# Minibinder design against an HTH merR-type domain-containing protein

The target is an HTH merR-type domain-containing protein from Actinoplanes ferrugineus.

Target sequence: MRGTVAVAWSITEVAQMAGVTSRTLRHYDAIGLLTPAYLGANGYRFYEQPQMLHRDRVEALRVHQEWLRTEQQRLARLAATVARTIKHLDLQLLRSGVAPEAPEALDVIAEHHRAVARHWSPDTASYAGLGEMYLSDPQYRARYDVQDPALAQYYRDAITAFAQQRLN

Starting binder: SAEEEEKVLKFKLRIFRQMFQDGLKKYDEAVAGAGDPDSREYIEELRDFIDYAFDPMLITLQQLKELKARQ

The predicted pose of the binder on its target:
């Protein structure tokens, strides 16, 4: 196993990037919402993606296995949340030749938008940007490609049309 | 090109940052008003959503630093 020097972000760097204060991040750590990967010698908080702590071979294997289990659980819960908005009907509409801007497709996207709105209040550009990420991010795109290679493009086009026609 | 890649990464970072900030705000509001079982389930959904937004922010930031180092 290579000695992995995990890319670590200080609490200050994360705060600046996320648009919150270091005090806020410490609060969320204290309540268990957002926990740093490790603490330095003086208790200084560090964050990692994927939050791996590779100090020695045995410890690295344990951390990696737990991270994979946690990531699988997180992806499963997120997939279930997104699945409330991704219906078999989207694939059927695509294969039936229904245009992504047609009312039937936009009605399906309306369900996706409602599910997203539970957690995030996007403006029109941000919601359209989510559709662009489905095409541009290989991890997001792969989920759709396994069903049909045209689905990610179709979804992006429908989201863009919905954002333009129904969000202002 | 490297310029186009940078624009995409900055846009992704903006989206995930917005998700993270909104998720935190909704979490704080939900916790402040929590008193019933439906609120607890929603709070757990928000925890998952916040984690979902946070990790891609760090990944995207790392990708931006790597892109800058290649220039």

All structures and binding outcomes here are computed predictions, not measurements.

## 1. D22P/L58H/K65L

Binder D22 rests against target W120 and hydrogen-bonds to the S121 backbone. L58 touches target W9 and M17, and K65 touches W9. Relative to the starting design, the first incumbent, predicted binding deteriorates sharply.

No reliable pose emerges, and the variant is dropped. Proline may disrupt the first helix, or histidine may suit a greasy patch poorly, but neither is tested alone.

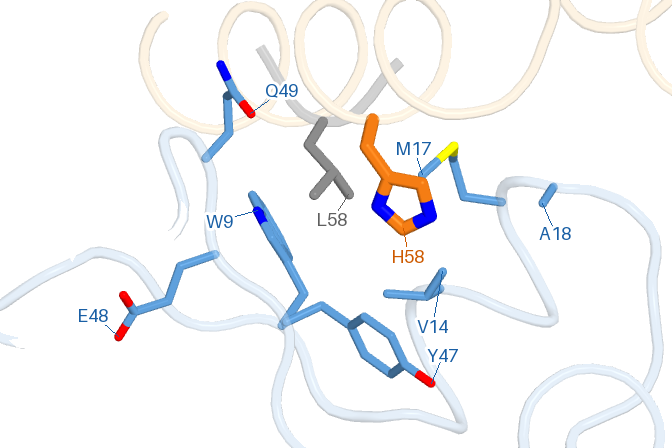
L58H laid onto the earlier design's pose near target W9, M17 and Y47, with the old side chain gray, the new one orange and target residues blue. Dashes in these pictures mark polar contacts in a single prediction; some don't hold up in repeat predictions, and the text doesn't count them.

## 2. F20W/R47Y

Binder F20 lies against target A18 and L34, while R47 touches target L33 and hydrogen-bonds to the G32 backbone. With F20W/R47Y, the binder is predicted to bind less tightly than the incumbent.

Its placement is uncertain, and both substitutions are discarded. Either bulky ring could crowd this stretch of the target.

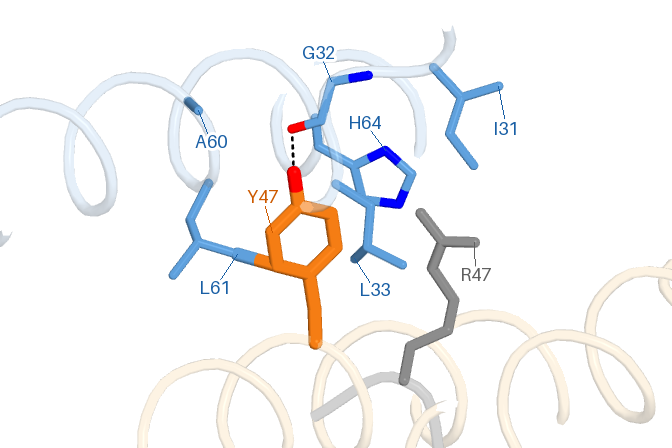
R47Y near target I31, G32 and L33.

## 3. R17S/I59Q

Binder R17 hydrogen-bonds to the backbone of target M17 and touches A18; I59 touches target Q49. The R17S/I59Q form is predicted to perform on a par with the incumbent.

Serine and glutamine keep those contacts, suggesting that neither original side chain is essential. The incumbent stays.

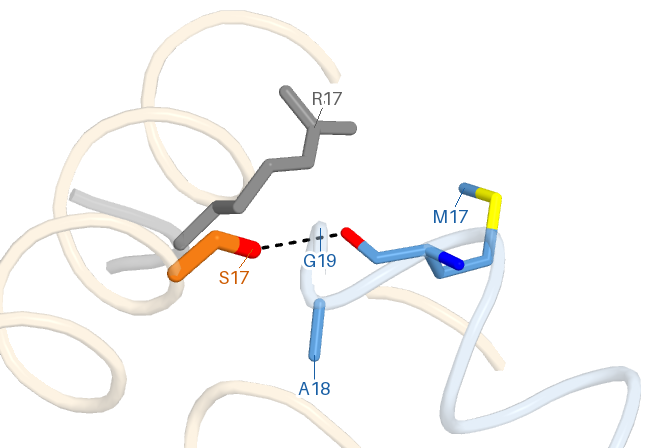
R17S beside target M17, A18 and G19.

## 4. E45D

Binder E45 forms salt bridges with target R84 and R118 and a hydrogen bond with H119. For E45D, the predicted result is a loss of binding relative to the incumbent.

The variant has no dependable pose and is set aside. Aspartate keeps the charge but is one carbon shorter, so reach probably matters here.

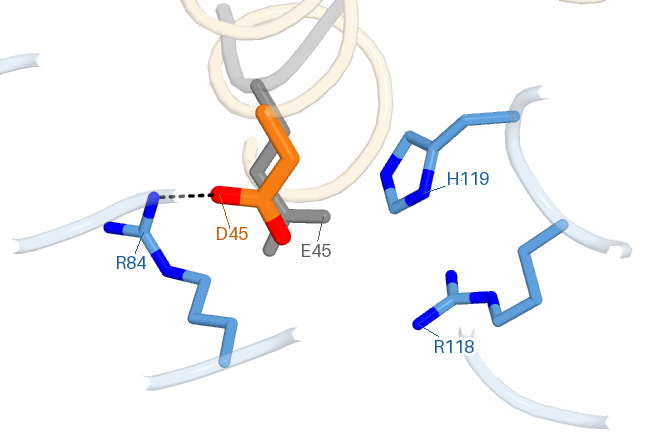
E45D with target R84, R118 and H119.

## 5. L46Y

Binder L46 sits against target H119. With tyrosine in its place, predicted binding deteriorates greatly.

No convincing complex forms, so leucine stays. The space beside the target histidine may be too tight for an aromatic ring.

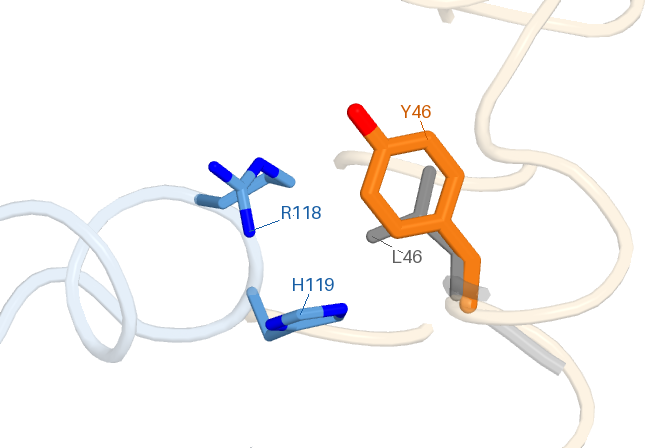
L46Y next to target R118 and H119.

## 6. L13F/P56E

Binder L13 touches target M17, and P56 has no consistent target contact. With L13F/P56E, the binder is predicted to bind more tightly, and it becomes the incumbent.

F13 still meets target M17, while E56 only grazes target Q139 and Y140. A ring can pack well against methionine, and removing proline may steady the second helix. Either could account for the gain.

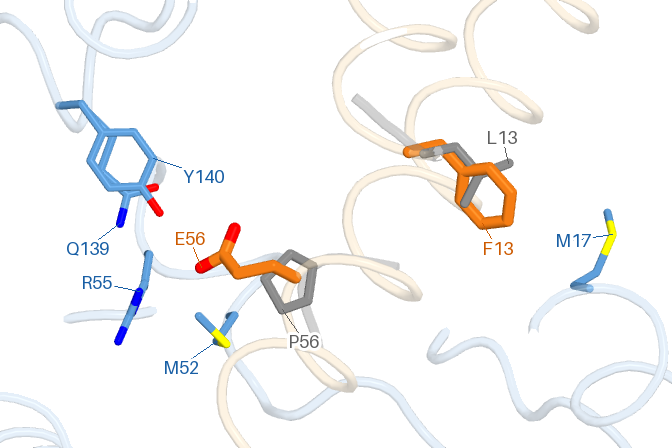
L13F and P56E with target M17, Q139 and Y140.

## 7. R14W/D51R

Binder R14 has no regular partner on the target, and D51 in the incumbent only brushes target L33 and L34. The R14W/D51R form is predicted to outperform the incumbent, and both substitutions carry forward.

W14 covers target A125 and S126. R51 lies along target L33 and hydrogen-bonds to the G32 and L33 backbone, whose carbonyls would suit arginine better than aspartate. Both positions gain contacts, so the credit cannot be divided.

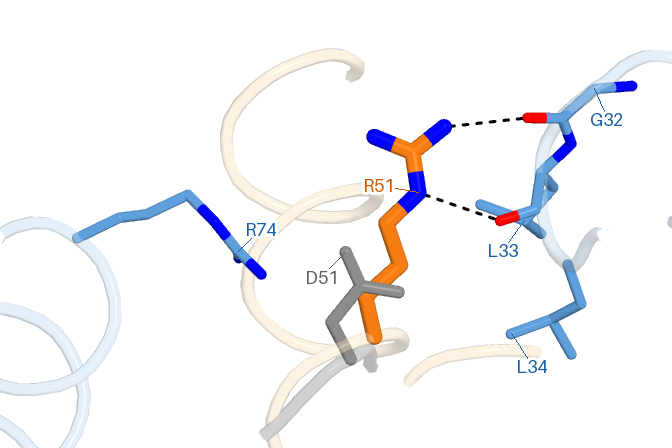
D51R near target G32, L33 and L34.

## 8. F11H

Binder F11 rests on target G129. For F11H, the predicted result is a gain in binding, making this the new incumbent.

H11 keeps that contact, hydrogen-bonds to the G129 backbone and reaches target M133, which binder K12 also touches again. Glycine leaves its backbone accessible, which probably favors a flat ring that can also donate a hydrogen bond.

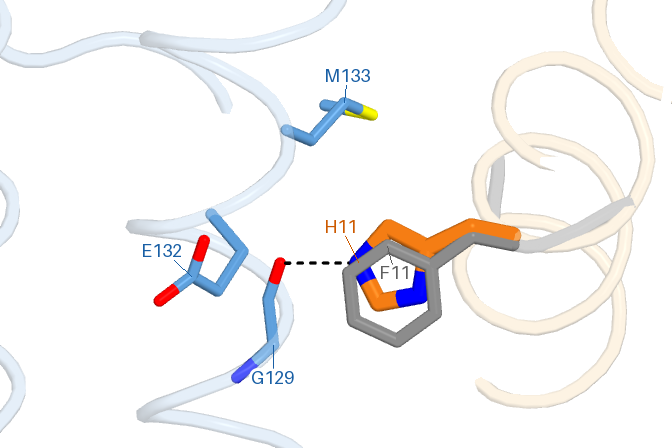
F11H with target G129, E132 and M133.

## 9. M19Q/D22G/L64I

Binder M19 touches target V82 and W120, D22 meets target W120 and the S121 backbone, and L64 makes no lasting contact. Predicted binding improves over the incumbent, and all three substitutions are kept.

Q19 retains target W120, G22 scarcely reaches the target, and I64 stays clear. Binder K26 gains contact with target R118 and a hydrogen bond to the A117 backbone. Trimming position 22 may let that lysine settle, though no substitution is isolated.

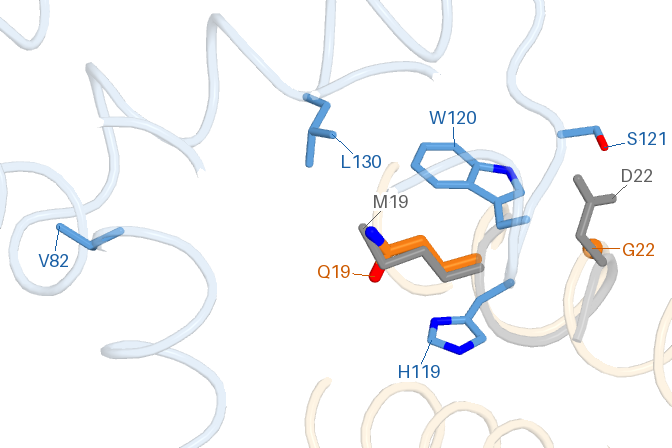
M19Q and D22G near target V82, H119, W120 and S121.

## 10. Q18L/R47K/L61K

Binder Q18 touches target W120, R47 engages target L33 and the G32 backbone, and L61 lies against target W9 and M17. With Q18L/R47K/L61K, the binder is predicted to bind about as tightly as the incumbent, which stays.

The new side chains touch the same surfaces, although K47 lacks the backbone hydrogen bond. Parity could conceal offsetting effects.

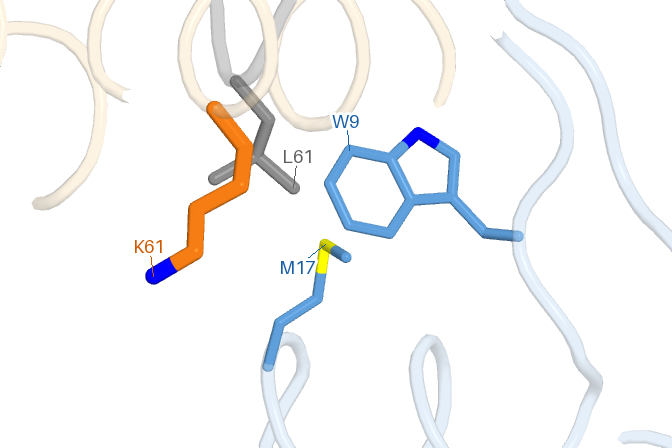
L61K against target W9 and M17.

## 11. D48G/K65I

Binder D48 has no steady partner on the target, and K65 now touches target V7. The D48G/K65I form is predicted to match the incumbent and is not adopted.

G48 makes no contact, I65 meets target W9, and binder R51 trades its backbone hydrogen bonds for contact with target L34. Position 65 seems to accept a hydrophobic residue, which makes K65L a less likely cause of the first round's loss.

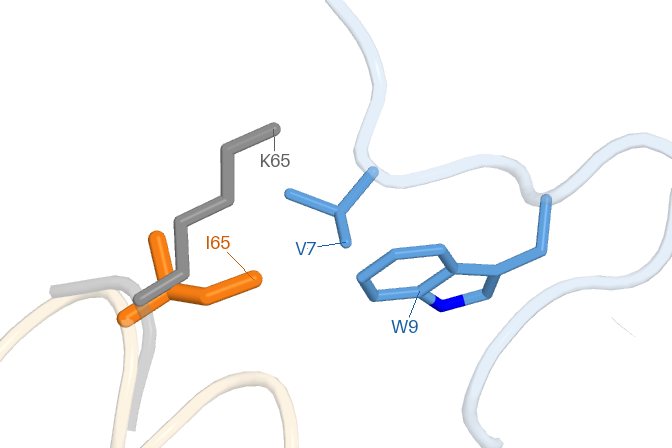
K65I near target V7 and W9.

## 12. K26Y/M57L

Binder K26 runs along target R118, H119 and W120 and hydrogen-bonds to S121 and the A117 backbone. M57 touches target A18. For K26Y/M57L, the predicted result is a large loss of binding, so the incumbent stands.

The binder shifts, and its H11 leaves target G129. Y26 meets target L78, H119 and the A115 backbone, while L57 keeps A18. The loss of lysine's flexible reach is the likelier cause, though it is not isolated.

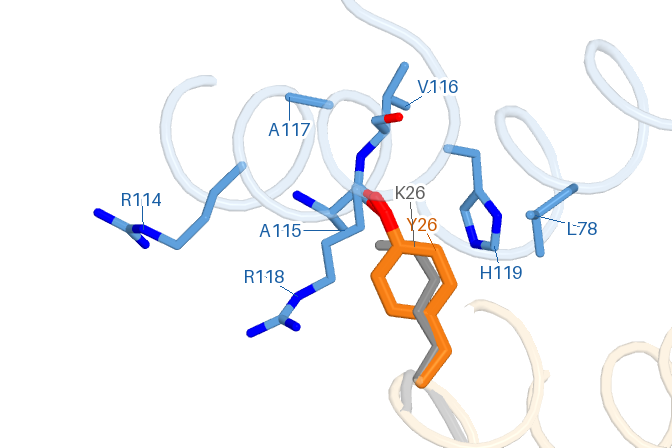
K26Y near target L78, A115 and H119, with the old binder laid onto the new pose.

## 13. E45L/L46F/E56D

Binder E45 pairs with target R118 and hydrogen-bonds to H119, which L46 also touches. E56 now forms a salt bridge with target R74. Predicted binding deteriorates steeply, and the variant is rejected.

The pose moves: L45 skims target R62, V63 and E66, F46 meets target W67, and D56 has no stable partner. The result fits rounds 4 and 5, but lost charge, added bulk and shortened reach cannot be separated here.

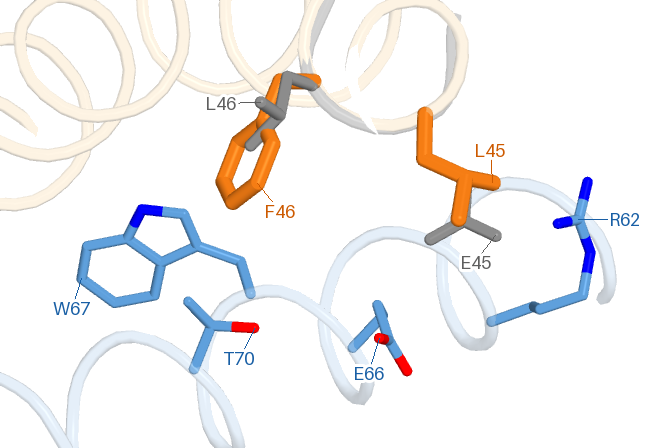
E45L and L46F near target R62, E66 and W67, with the old binder laid onto the new pose.

## 14. K12A/Y52I

Binder K12 touches target M133 and forms a salt bridge with D137, though it lies near the like-charged R74. Y52 touches target R77 and hydrogen-bonds to Y140. With K12A/Y52I, the binder is predicted to bind far less tightly, and neither substitution is kept.

A12 hardly reaches target M133, and I52 meets target R74 and L78. Losing the salt bridge is a plausible cause, as is a poor fit of the branched isoleucine.

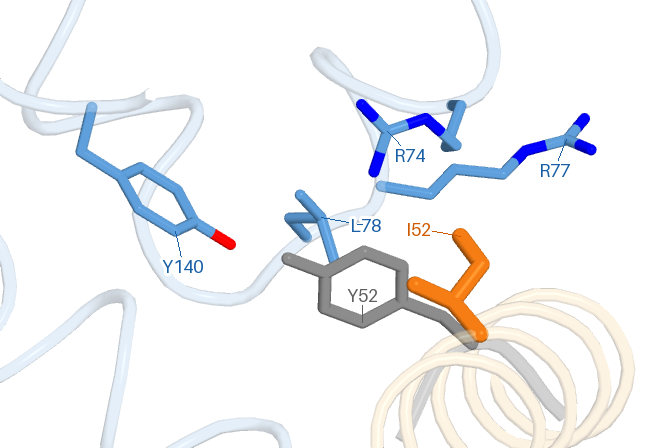
Y52I among target R74, R77, L78 and Y140.

## 15. L61K

Binder L61 lies against target W9 and M17, and this time it changes alone. The L61K form is predicted to perform worse than the incumbent, so leucine stays.

Lysine touches the same residues, but its charge probably suits this nonpolar patch less well. By inference, Q18L, R47K or both offset that cost in round 10.

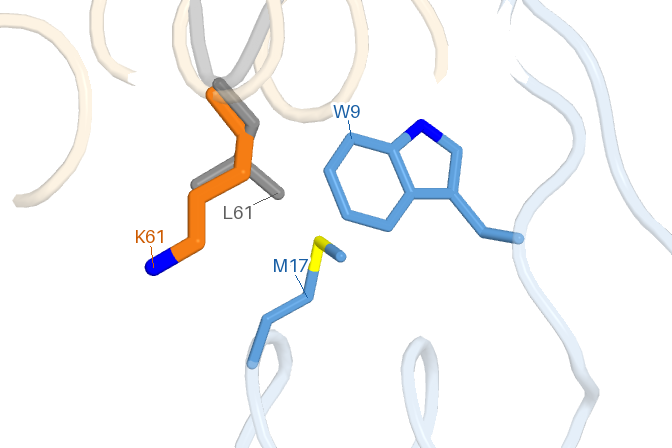
L61K beside target W9 and M17.

## 16. Y52R/E66D

Binder Y52 engages target R77 and Y140, while E66 has no persistent contact. For Y52R/E66D, the predicted result is parity with the incumbent, which is retained.

R52 loses its hold on the target, and D66 only brushes target G3. The tyrosine's contacts therefore look dispensable, pointing to K12A or to isoleucine itself as the cause in round 14.

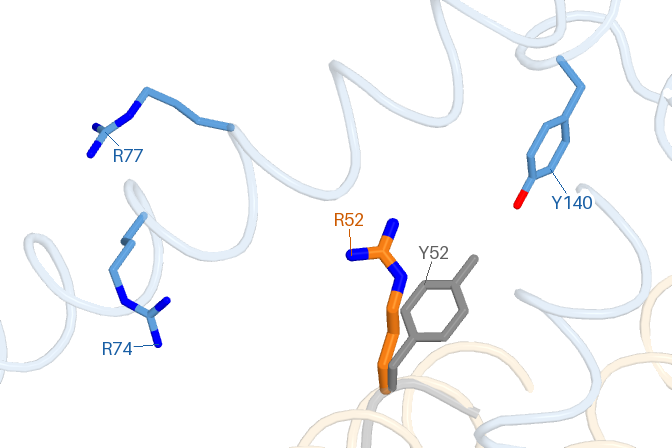
Y52R near target R74, R77 and Y140.

## Final design

The best design is the round 9 incumbent, carrying F11H/L13F/R14W/M19Q/D22G/D51R/P56E/L64I. It is predicted to bind far better than the start, with a confidently modelled interface.

Final binder: SAEEEEKVLKHKFWIFRQQFQGGLKKYDEAVAGAGDPDSREYIEELRDFIRYAFDEMLITLQQIKELKARQ

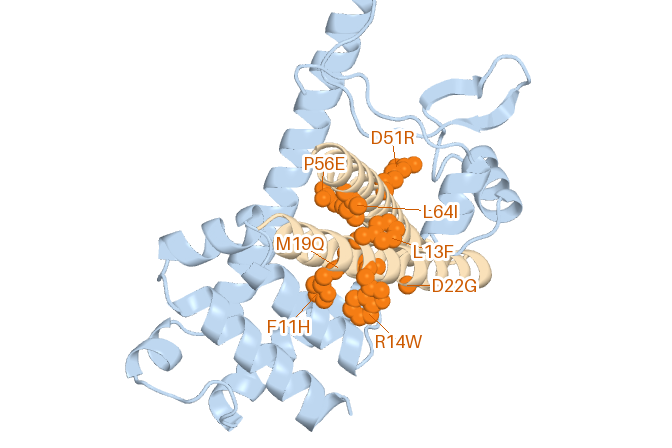
The whole final complex, with the target pale blue, the binder pale orange and side chains that differ from the start as orange spheres.

## What the target wants

The clearest predictions come from single substitutions. They favor histidine at binder position 11 against target G129, full-length glutamate at 45 for target R118 and H119, and leucine at both 46, beside target H119, and 61, against target W9 and M17.

With less certainty, combined substitutions favor lysine at binder 12 for target D137 and at 26 along target A117 to S121. They also support phenylalanine at 13 against target M17, tryptophan at 14 over target A125 and S126, arginine at 51 for the target's G32 and L33 backbone, and glutamate at 56 near target R74.

Binder I15, F16, F49, I50 and F54 supply hydrophobic contacts in the model but are never varied. Binder positions 17, 59 and 65 appear tolerant.

The predictions argue against shortening or neutralizing binder E45, placing an aromatic ring at 46, or putting lysine alone at 61. Proline at 22, histidine at 58 and bulkier rings at 20, 26 or 47 are also suspect, although each appears only alongside other substitutions.